A binder for this site on an mRNA interferase from Lactobacillaceae has to cover hydrophobic side chains while accommodating the charged groups and exposed backbone around them. The surface combines loops, a strand and a helix, and any polar group that loses its water on binding needs a new partner. The binder here is a nanobody, numbered sequentially along its chain, as is the target.

Target sequence: MQLHQGDIITVNFKDTEGHEQRGQRPALVVSDDHYNRFTRTVKVVAITSHGTDFPLHVVLPAGLQTFGQVLTEQERSIDPQAREVEFIERCPQEVLDKVLDLVTASY

Starting nanobody: QVQLAESGGGLVQAGGSLRLSCAASGRTSSLKFMGWFRQAPGKERDFVAGILIRGGLTYYADSVKGRFTITRDNYKNTLYLQMDSLKPEDTAVYYCKGIYWDYELGRSADVWGQGTLVTVSS

Predicted complex (target, then binder):
Amino acid sequence: MQLHQGDIITVNFKDTEGHEQRGQRPALVVSDDHYNRFTRTVKVVAITSHGTDFPLHVVLPAGLQTFGQVLTEQERSIDPQAREVEFIERCPQEVLDKVLDLVTASY
Amino acid sequence: QVQLAESGGGLVQAGGSLRLSCAASGRTSSLKFMGWFRQAPGKERDFVAGILIRGGLTYYADSVKGRFTITRDNYKNTLYLQMDSLKPEDTAVYYCKGIYWDYELGRSADVWGQGTLVTVSS
Repeated sequence: MQLHQGDIITVNFKDTEGHEQRGQRPALVVSDDHYNRFTRTVKVVAITSHGTDFPLHVVLPAGLQTFGQVLTEQERSIDPQAREVEFIERCPQEVLDKVLDLVTASY
Repeated sequence: QVQLAESGGGLVQAGGSLRLSCAASGRTSSLKFMGWFRQAPGKERDFVAGILIRGGLTYYADSVKGRFTITRDNYKNTLYLQMDSLKPEDTAVYYCKGIYWDYELGRSADVWGQGTLVTVSS
């Protein structure tokens, strides 16, 4: 599966805590297509339905299959070949632009 | 690793002022964001003010705009929160938060200070 910047995907996030923290969770691909092909990894930011009011969070608009907030401060590198990944939908460009502005402002 | 230590909390009368400090130590070059959150008893931890380390962009919760000022001393890696015109509803434990890139884990990570109590009497 070739992933592109702006893809909303599900990713199985495994961590060192118990199984309650595991499962397929939505995330937005923020790394560009050249980086993704060259490195064979993607950088994603998490999406949660339990977000709080915080200036680095971007609320997803109504009408998407995915609900919640994009957590631009919670960036992670993943290997999509080593994880269970499924494509959901394309992020609207206006939303992606806001997310990218916040992600890049951190660097 | 990044560590955060808050100071400056205390008891103050309404209309008064306090200045909170948050000293960052350790691998501070990986910091992306520093900010203040507060938690009143029985409530969730709410955002107060924050700053992006690169570029210096600042953000404030609506409830504190015009009364609180966030600044950072880049040389000392210390975050300040000047709190003026304090109200009883500002009473809370104030926490400093840092967001940094964890090179070992390849992800963003949070770090919190221990908190400092601010009590505003009416």

All structures and effects on binding described here are computed estimates, plausible but not measured.

In the starting model, the binder's Phe33, Phe37, Phe47 and Tyr59 gather around a hydrophobic target loop formed by Phe54, Pro55 and Leu56. CDR2 meets the end of the target helix near Ala105, while CDR3 pairs its backbone with the target strand at Glu75 and Ser77.

The first variant is p.Arg54Lys/p.Arg107Met. In CDR2, Arg54 rests against target Tyr107 and hydrogen-bonds to its backbone; in CDR3, Arg107 lies against target Arg76. Relative to the start, the pair is predicted to be beneficial for binding, and both changes are kept. Lys54 still touches Tyr107 but lacks the hydrogen bond, and Met107 still touches Arg76. Removing a positive charge from beside another is a plausible source of the gain, although neither change is tested alone.

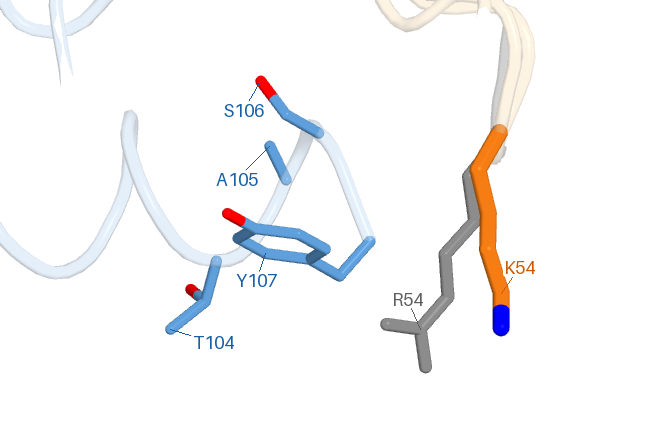
The p.Arg54Lys change, with the old side chain in gray, the new one in orange, and target Thr104, Ala105, Ser106 and Tyr107 in blue. The close-ups each come from a single predicted structure, whose polar contacts are dashed; some don't hold up in repeat predictions, and the text doesn't count them.

Next, p.Gly55Ser alters a CDR2 glycine that has no lasting contact with the target. It is predicted to improve binding and is carried forward. Ser55 hydrogen-bonds to the backbone of target Ala105, while binder Lys54 now reaches target Ser106 and binder Tyr59 reaches target Leu56. Helix ends often leave backbone groups unpaired, and a small hydroxyl seems well suited to this one.

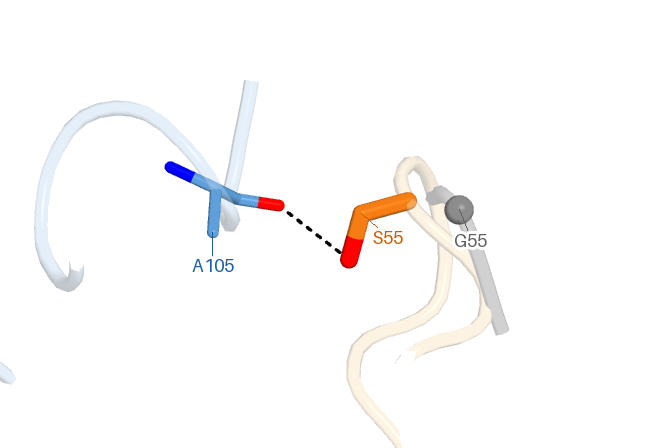
The p.Gly55Ser change beside target Ala105.

In p.Leu57Phe/p.Ile99Val, the residues replaced are Leu57 of CDR2, which grazes target Ala105, and Ile99 of CDR3, which leans on target Glu73. Predicted affinity is severely compromised compared with the best design so far, and the variant is dropped. It cannot be placed reliably on the target, so no contacts explain the loss. The larger ring, the shortened CDR3 side chain or both could be responsible.

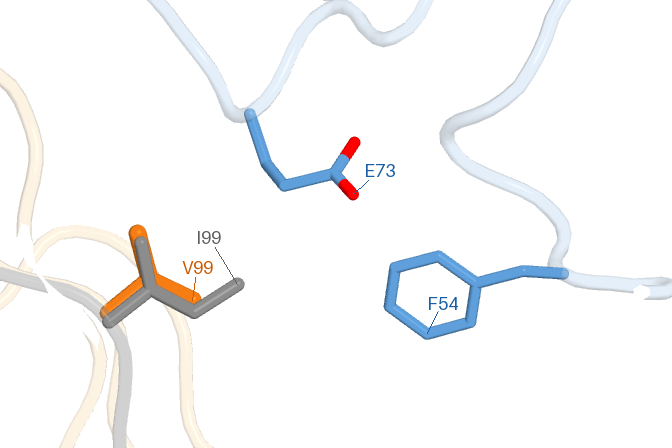
The p.Ile99Val change with target Phe54 and Glu73.

The variant p.Ser55Val/p.Tyr59Val replaces the serine bonded to target Ala105 and the CDR2 tyrosine covering target Pro55 and Leu56. In terms of predicted binding, it is a large step backward and is set aside. Its binding geometry is uncertain. Valine can supply neither serine's hydroxyl nor tyrosine's broad ring, so either change may contribute.

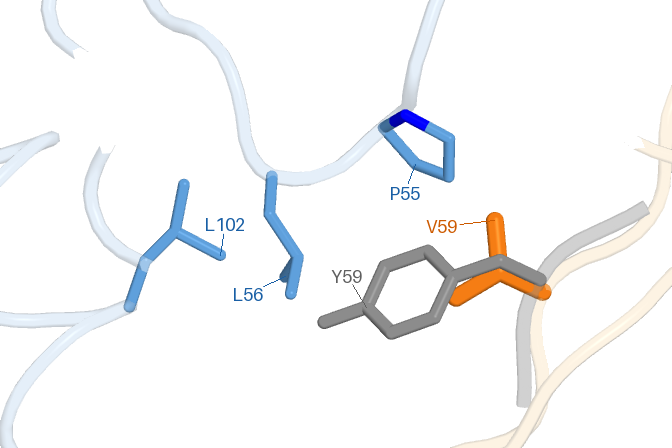
The p.Tyr59Val change with target Pro55, Leu56 and Leu102.

With p.Leu57Arg, the change again falls on the leucine that only brushes target Ala105. It is expected to benefit binding relative to the best design so far, and it is retained. Arg57 lies against Ala105 and forms a salt bridge with target Asp101. Arginine appears to suit this helix because its hydrocarbon stem can cover the alanine while its charged tip reaches the acid.

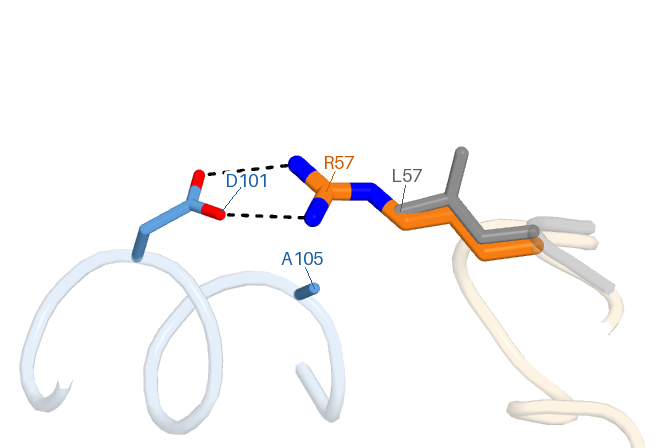
The p.Leu57Arg change with target Asp101 and Ala105.

The change p.Lys54Asp reverses the charge of a side chain touching target Ser106 and Tyr107. It is predicted to impair binding, so Lys54 stays. Asp54 keeps only the Tyr107 contact, and a new salt bridge between binder Lys32 and target Glu75 does not make up the difference. Shorter reach or a negative charge could be the cause, since backbone carbonyls at a helix's C-terminal end tend to disfavor nearby acids.

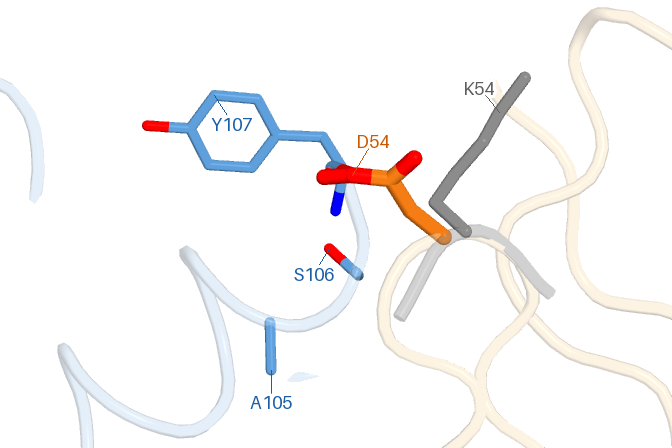
The p.Lys54Asp change with target Ala105, Ser106 and Tyr107.

In CDR2, p.Leu52Trp enlarges a residue seated against target Leu56 and Ala105. The computed affinity is greatly reduced, and leucine is kept. Trp52 holds those contacts and adds target Glu73 and Ser106; binder Tyr59 gains target Leu102, while binder Lys54 loses Ser106. The bulky indole may force its neighbors into a poorer fit. Touching more of the target does not by itself make a better design.

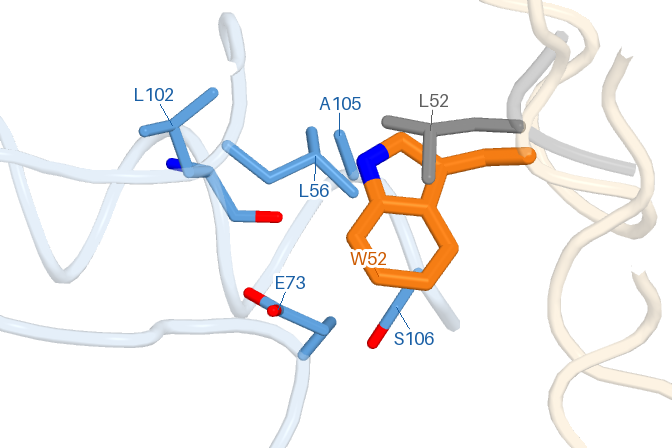
The p.Leu52Trp change among target Leu56, Glu73, Leu102, Ala105 and Ser106.

The reversion p.Ser55Gly acts on a serine that now both rests on target Ala105 and bonds to its backbone. For modelled binding this is a step backward, and it is not adopted. Gly55 has no stable contact, and binder Lys54 and Arg57 let go of target Ser106 and Ala105, respectively. Lys54 does gain a hydrogen bond to the target Tyr107 backbone, and binder Ile99 meets target Phe54, but these apparently cannot replace the serine's anchoring.

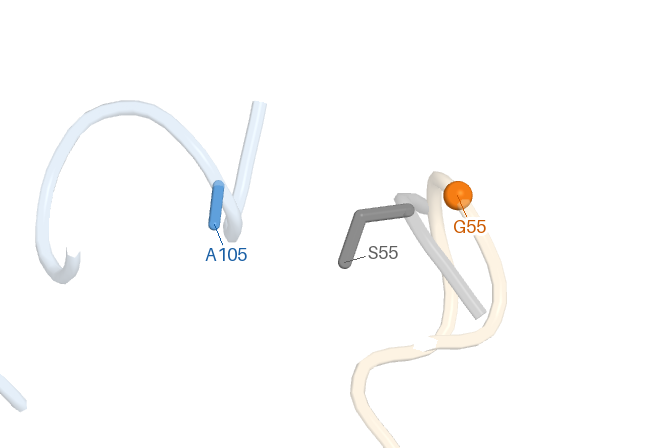
The p.Ser55Gly change beside target Ala105.

At the same position, p.Ser55Asn swaps the hydroxyl bonded to target Ala105 for a longer amide. This is expected to be detrimental to binding, and Ser55 remains. Asn55 only skims Ala105. Binder Leu52 and Arg57 lose that alanine and Lys54 loses target Ser106, though binder Ile99 again reaches target Phe54. Together with the glycine result, this suggests that the position needs a polar group of just serine's reach.

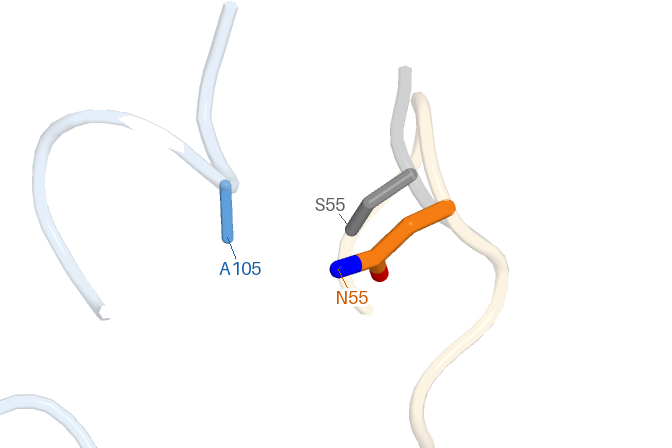
The p.Ser55Asn change beside target Ala105.

The variant p.Lys32Arg/p.Ser108Thr involves CDR1 and CDR3. Lys32 touches target Ser106, while Ser108 touches target Gln74 and hydrogen-bonds to the backbone of Glu73 and Glu75. The pair is predicted to improve binding, and both changes go forward. Arg32 forms a salt bridge with Glu75 and lies against target Ser106 and Tyr107. Thr108 preserves the hydrogen bonds and shifts its packing from Gln74 to Glu75, and binder Leu52 gains Ser106. Arginine may tie the strand and helix regions together, and threonine generally favors strand geometry, but their contributions cannot be separated.

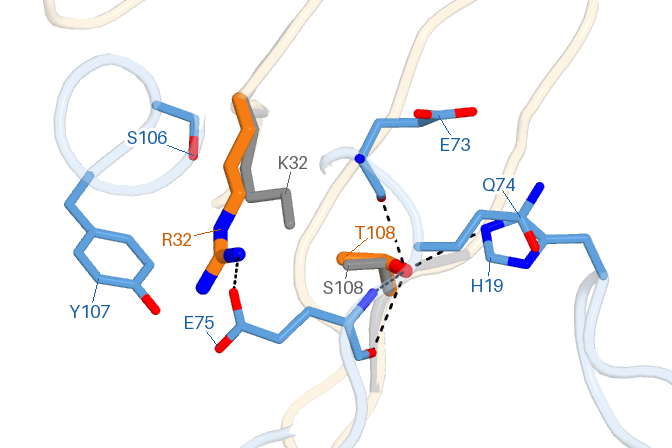
The p.Lys32Arg/p.Ser108Thr changes with target His19, Glu73, Gln74, Glu75, Ser106 and Tyr107.

Next, p.Tyr59Ile puts an aliphatic side chain in place of the ring over target Pro55 and Leu56. The expected affinity is lower, so tyrosine stays. Ile59 touches the same residues, binder Ser55 gains a main-chain hydrogen bond with target Ala105, and binder Arg57 loses its contact with that alanine. These contacts do not clearly explain the result; a flat ring may simply cover the loop better.

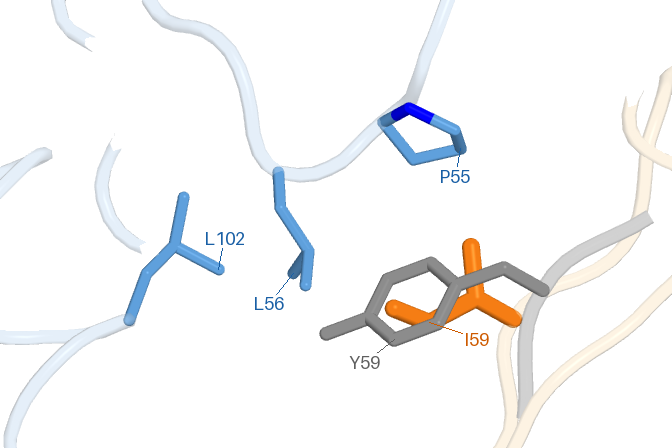
The p.Tyr59Ile change with target Pro55, Leu56 and Leu102.

The change p.Lys54His replaces the lysine lying against target Ser106 and Tyr107. In predicted binding it is neither a gain nor a loss, and the best design so far is unchanged. His54 touches only Tyr107, just as Asp54 does. The aspartate's penalty therefore seems more likely to come from its charge than from losing Ser106.

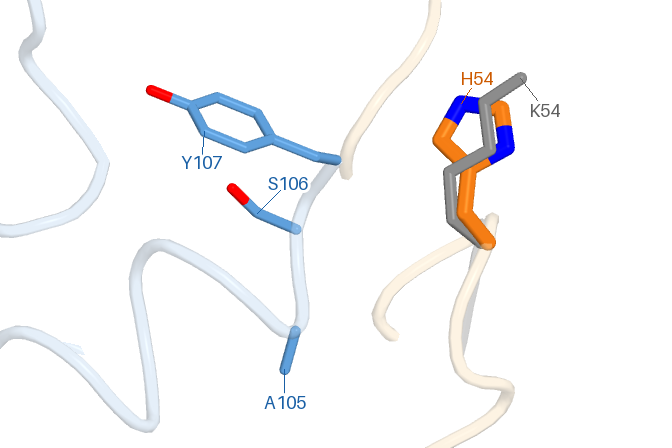
The p.Lys54His change with target Ala105, Ser106 and Tyr107.

In p.Arg32Tyr, an aromatic residue replaces the arginine that pairs with target Glu75 and touches Ser106 and Tyr107. This is predicted to be very detrimental to binding, and it is discarded. No dependable arrangement of the complex emerges. Loss of the salt bridge is a reasonable guess, as is a poor fit of the rigid ring.

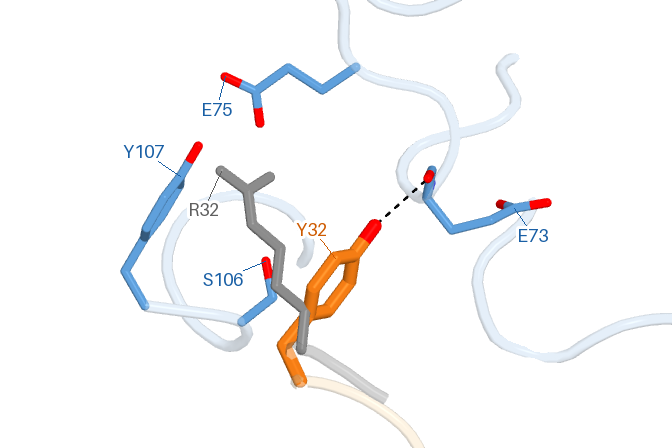
The p.Arg32Tyr change with target Glu73, Glu75, Ser106 and Tyr107.

In CDR3, p.Leu105Phe alters a residue resting on target Glu17. It makes little difference to modelled binding, so Leu105 is retained. Phe105 touches target Glu17 and Gly18, and binder Asp102 and Met107 both meet target His19, the aspartate with a hydrogen bond. The added contacts bring no evident benefit, perhaps because this loop lies at the margin of the site.

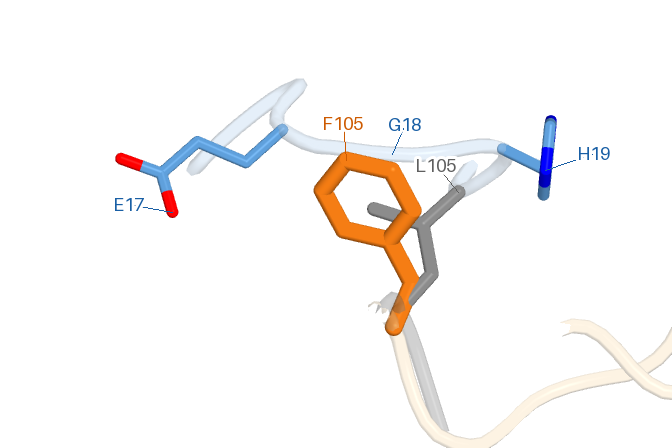
The p.Leu105Phe change with target Glu17, Gly18 and His19.

The variant p.Arg57Lys/p.Leu105Thr changes both the arginine engaging target Asp101 and Ala105 and the leucine on target Glu17. Its predicted affinity is compromised, and neither change is kept. Lys57 makes no salt bridge and scarcely reaches Ala105, while Thr105 has no persistent contact. Lysine's shorter reach may matter despite its conserved charge, but the loss at binder position 105 could also contribute.

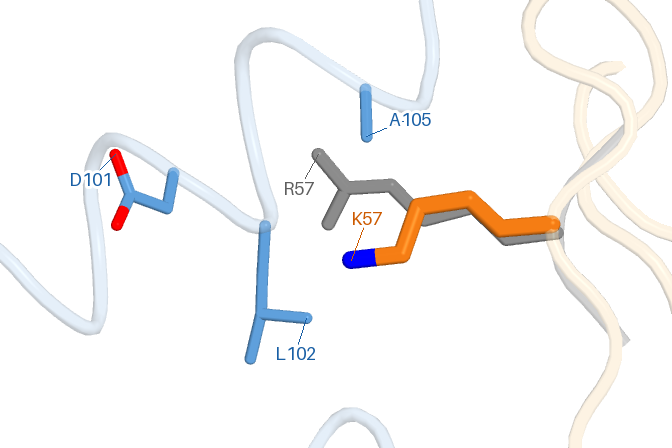
The p.Arg57Lys change with target Asp101, Leu102 and Ala105.

With p.Arg32Gly/p.Arg57Lys, the changes fall on the arginines paired with target Glu75 and Asp101, respectively. Computed binding takes a large step backward from the best design so far, and both arginines stay. The variant's position on the target is too uncertain for contacts to be read. Glycine cannot form a salt bridge and lysine may again fall short, though the blame cannot be assigned to either alone.

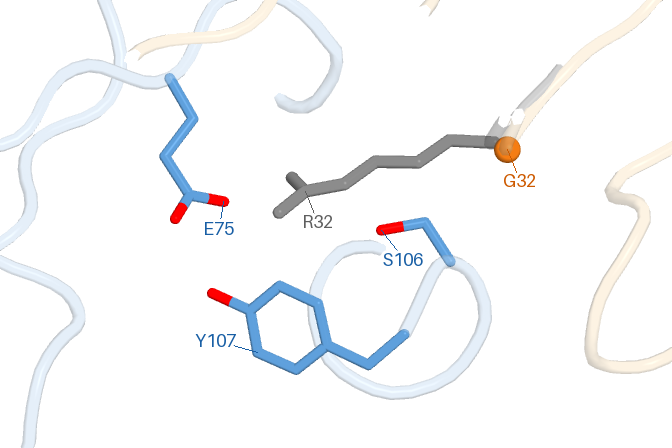
The p.Arg32Gly change, with the variant laid onto the earlier design's pose, beside target Glu75, Ser106 and Tyr107.

The best design overall carries p.Lys32Arg/p.Arg54Lys/p.Gly55Ser/p.Leu57Arg/p.Arg107Met/p.Ser108Thr. It is predicted to bind far better than the starting nanobody, and its interface is modelled with confidence.

Final nanobody: QVQLAESGGGLVQAGGSLRLSCAASGRTSSLRFMGWFRQAPGKERDFVAGILIKSGRTYYADSVKGRFTITRDNYKNTLYLQMDSLKPEDTAVYYCKGIYWDYELGMTADVWGQGTLVTVSS

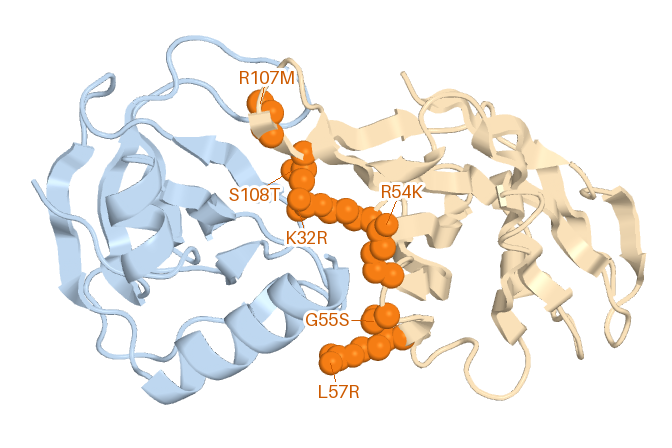
The whole final complex, with the target in pale blue, the binder in pale orange, and side chains that differ from the start as orange spheres.

The predictions favor a binder that covers the target's Phe54, Pro55 and Leu56 with aromatic residues. Binder Phe33, Phe37 and Phe47 do this, although they are never varied, and tyrosine outperforms isoleucine at position 59. Around that patch, the favored binder has arginines at 32 and 57 to reach target Glu75 and Asp101, and a small hydroxyl at 55 for the backbone of target Ala105. Along the target strand, it keeps the backbone pairing of Gly106 and Thr108 and places an uncharged Met107 beside target Arg76, though the methionine and threonine are each tested only alongside another change.

Binder position 54 accepts lysine or histidine, and position 105 accepts leucine or phenylalanine. The predictions argue against an acid at 54, tryptophan's bulk in place of Leu52, glycine or asparagine at 55, a branched aliphatic residue at 59, and variants that give up the arginine at 32 or 57.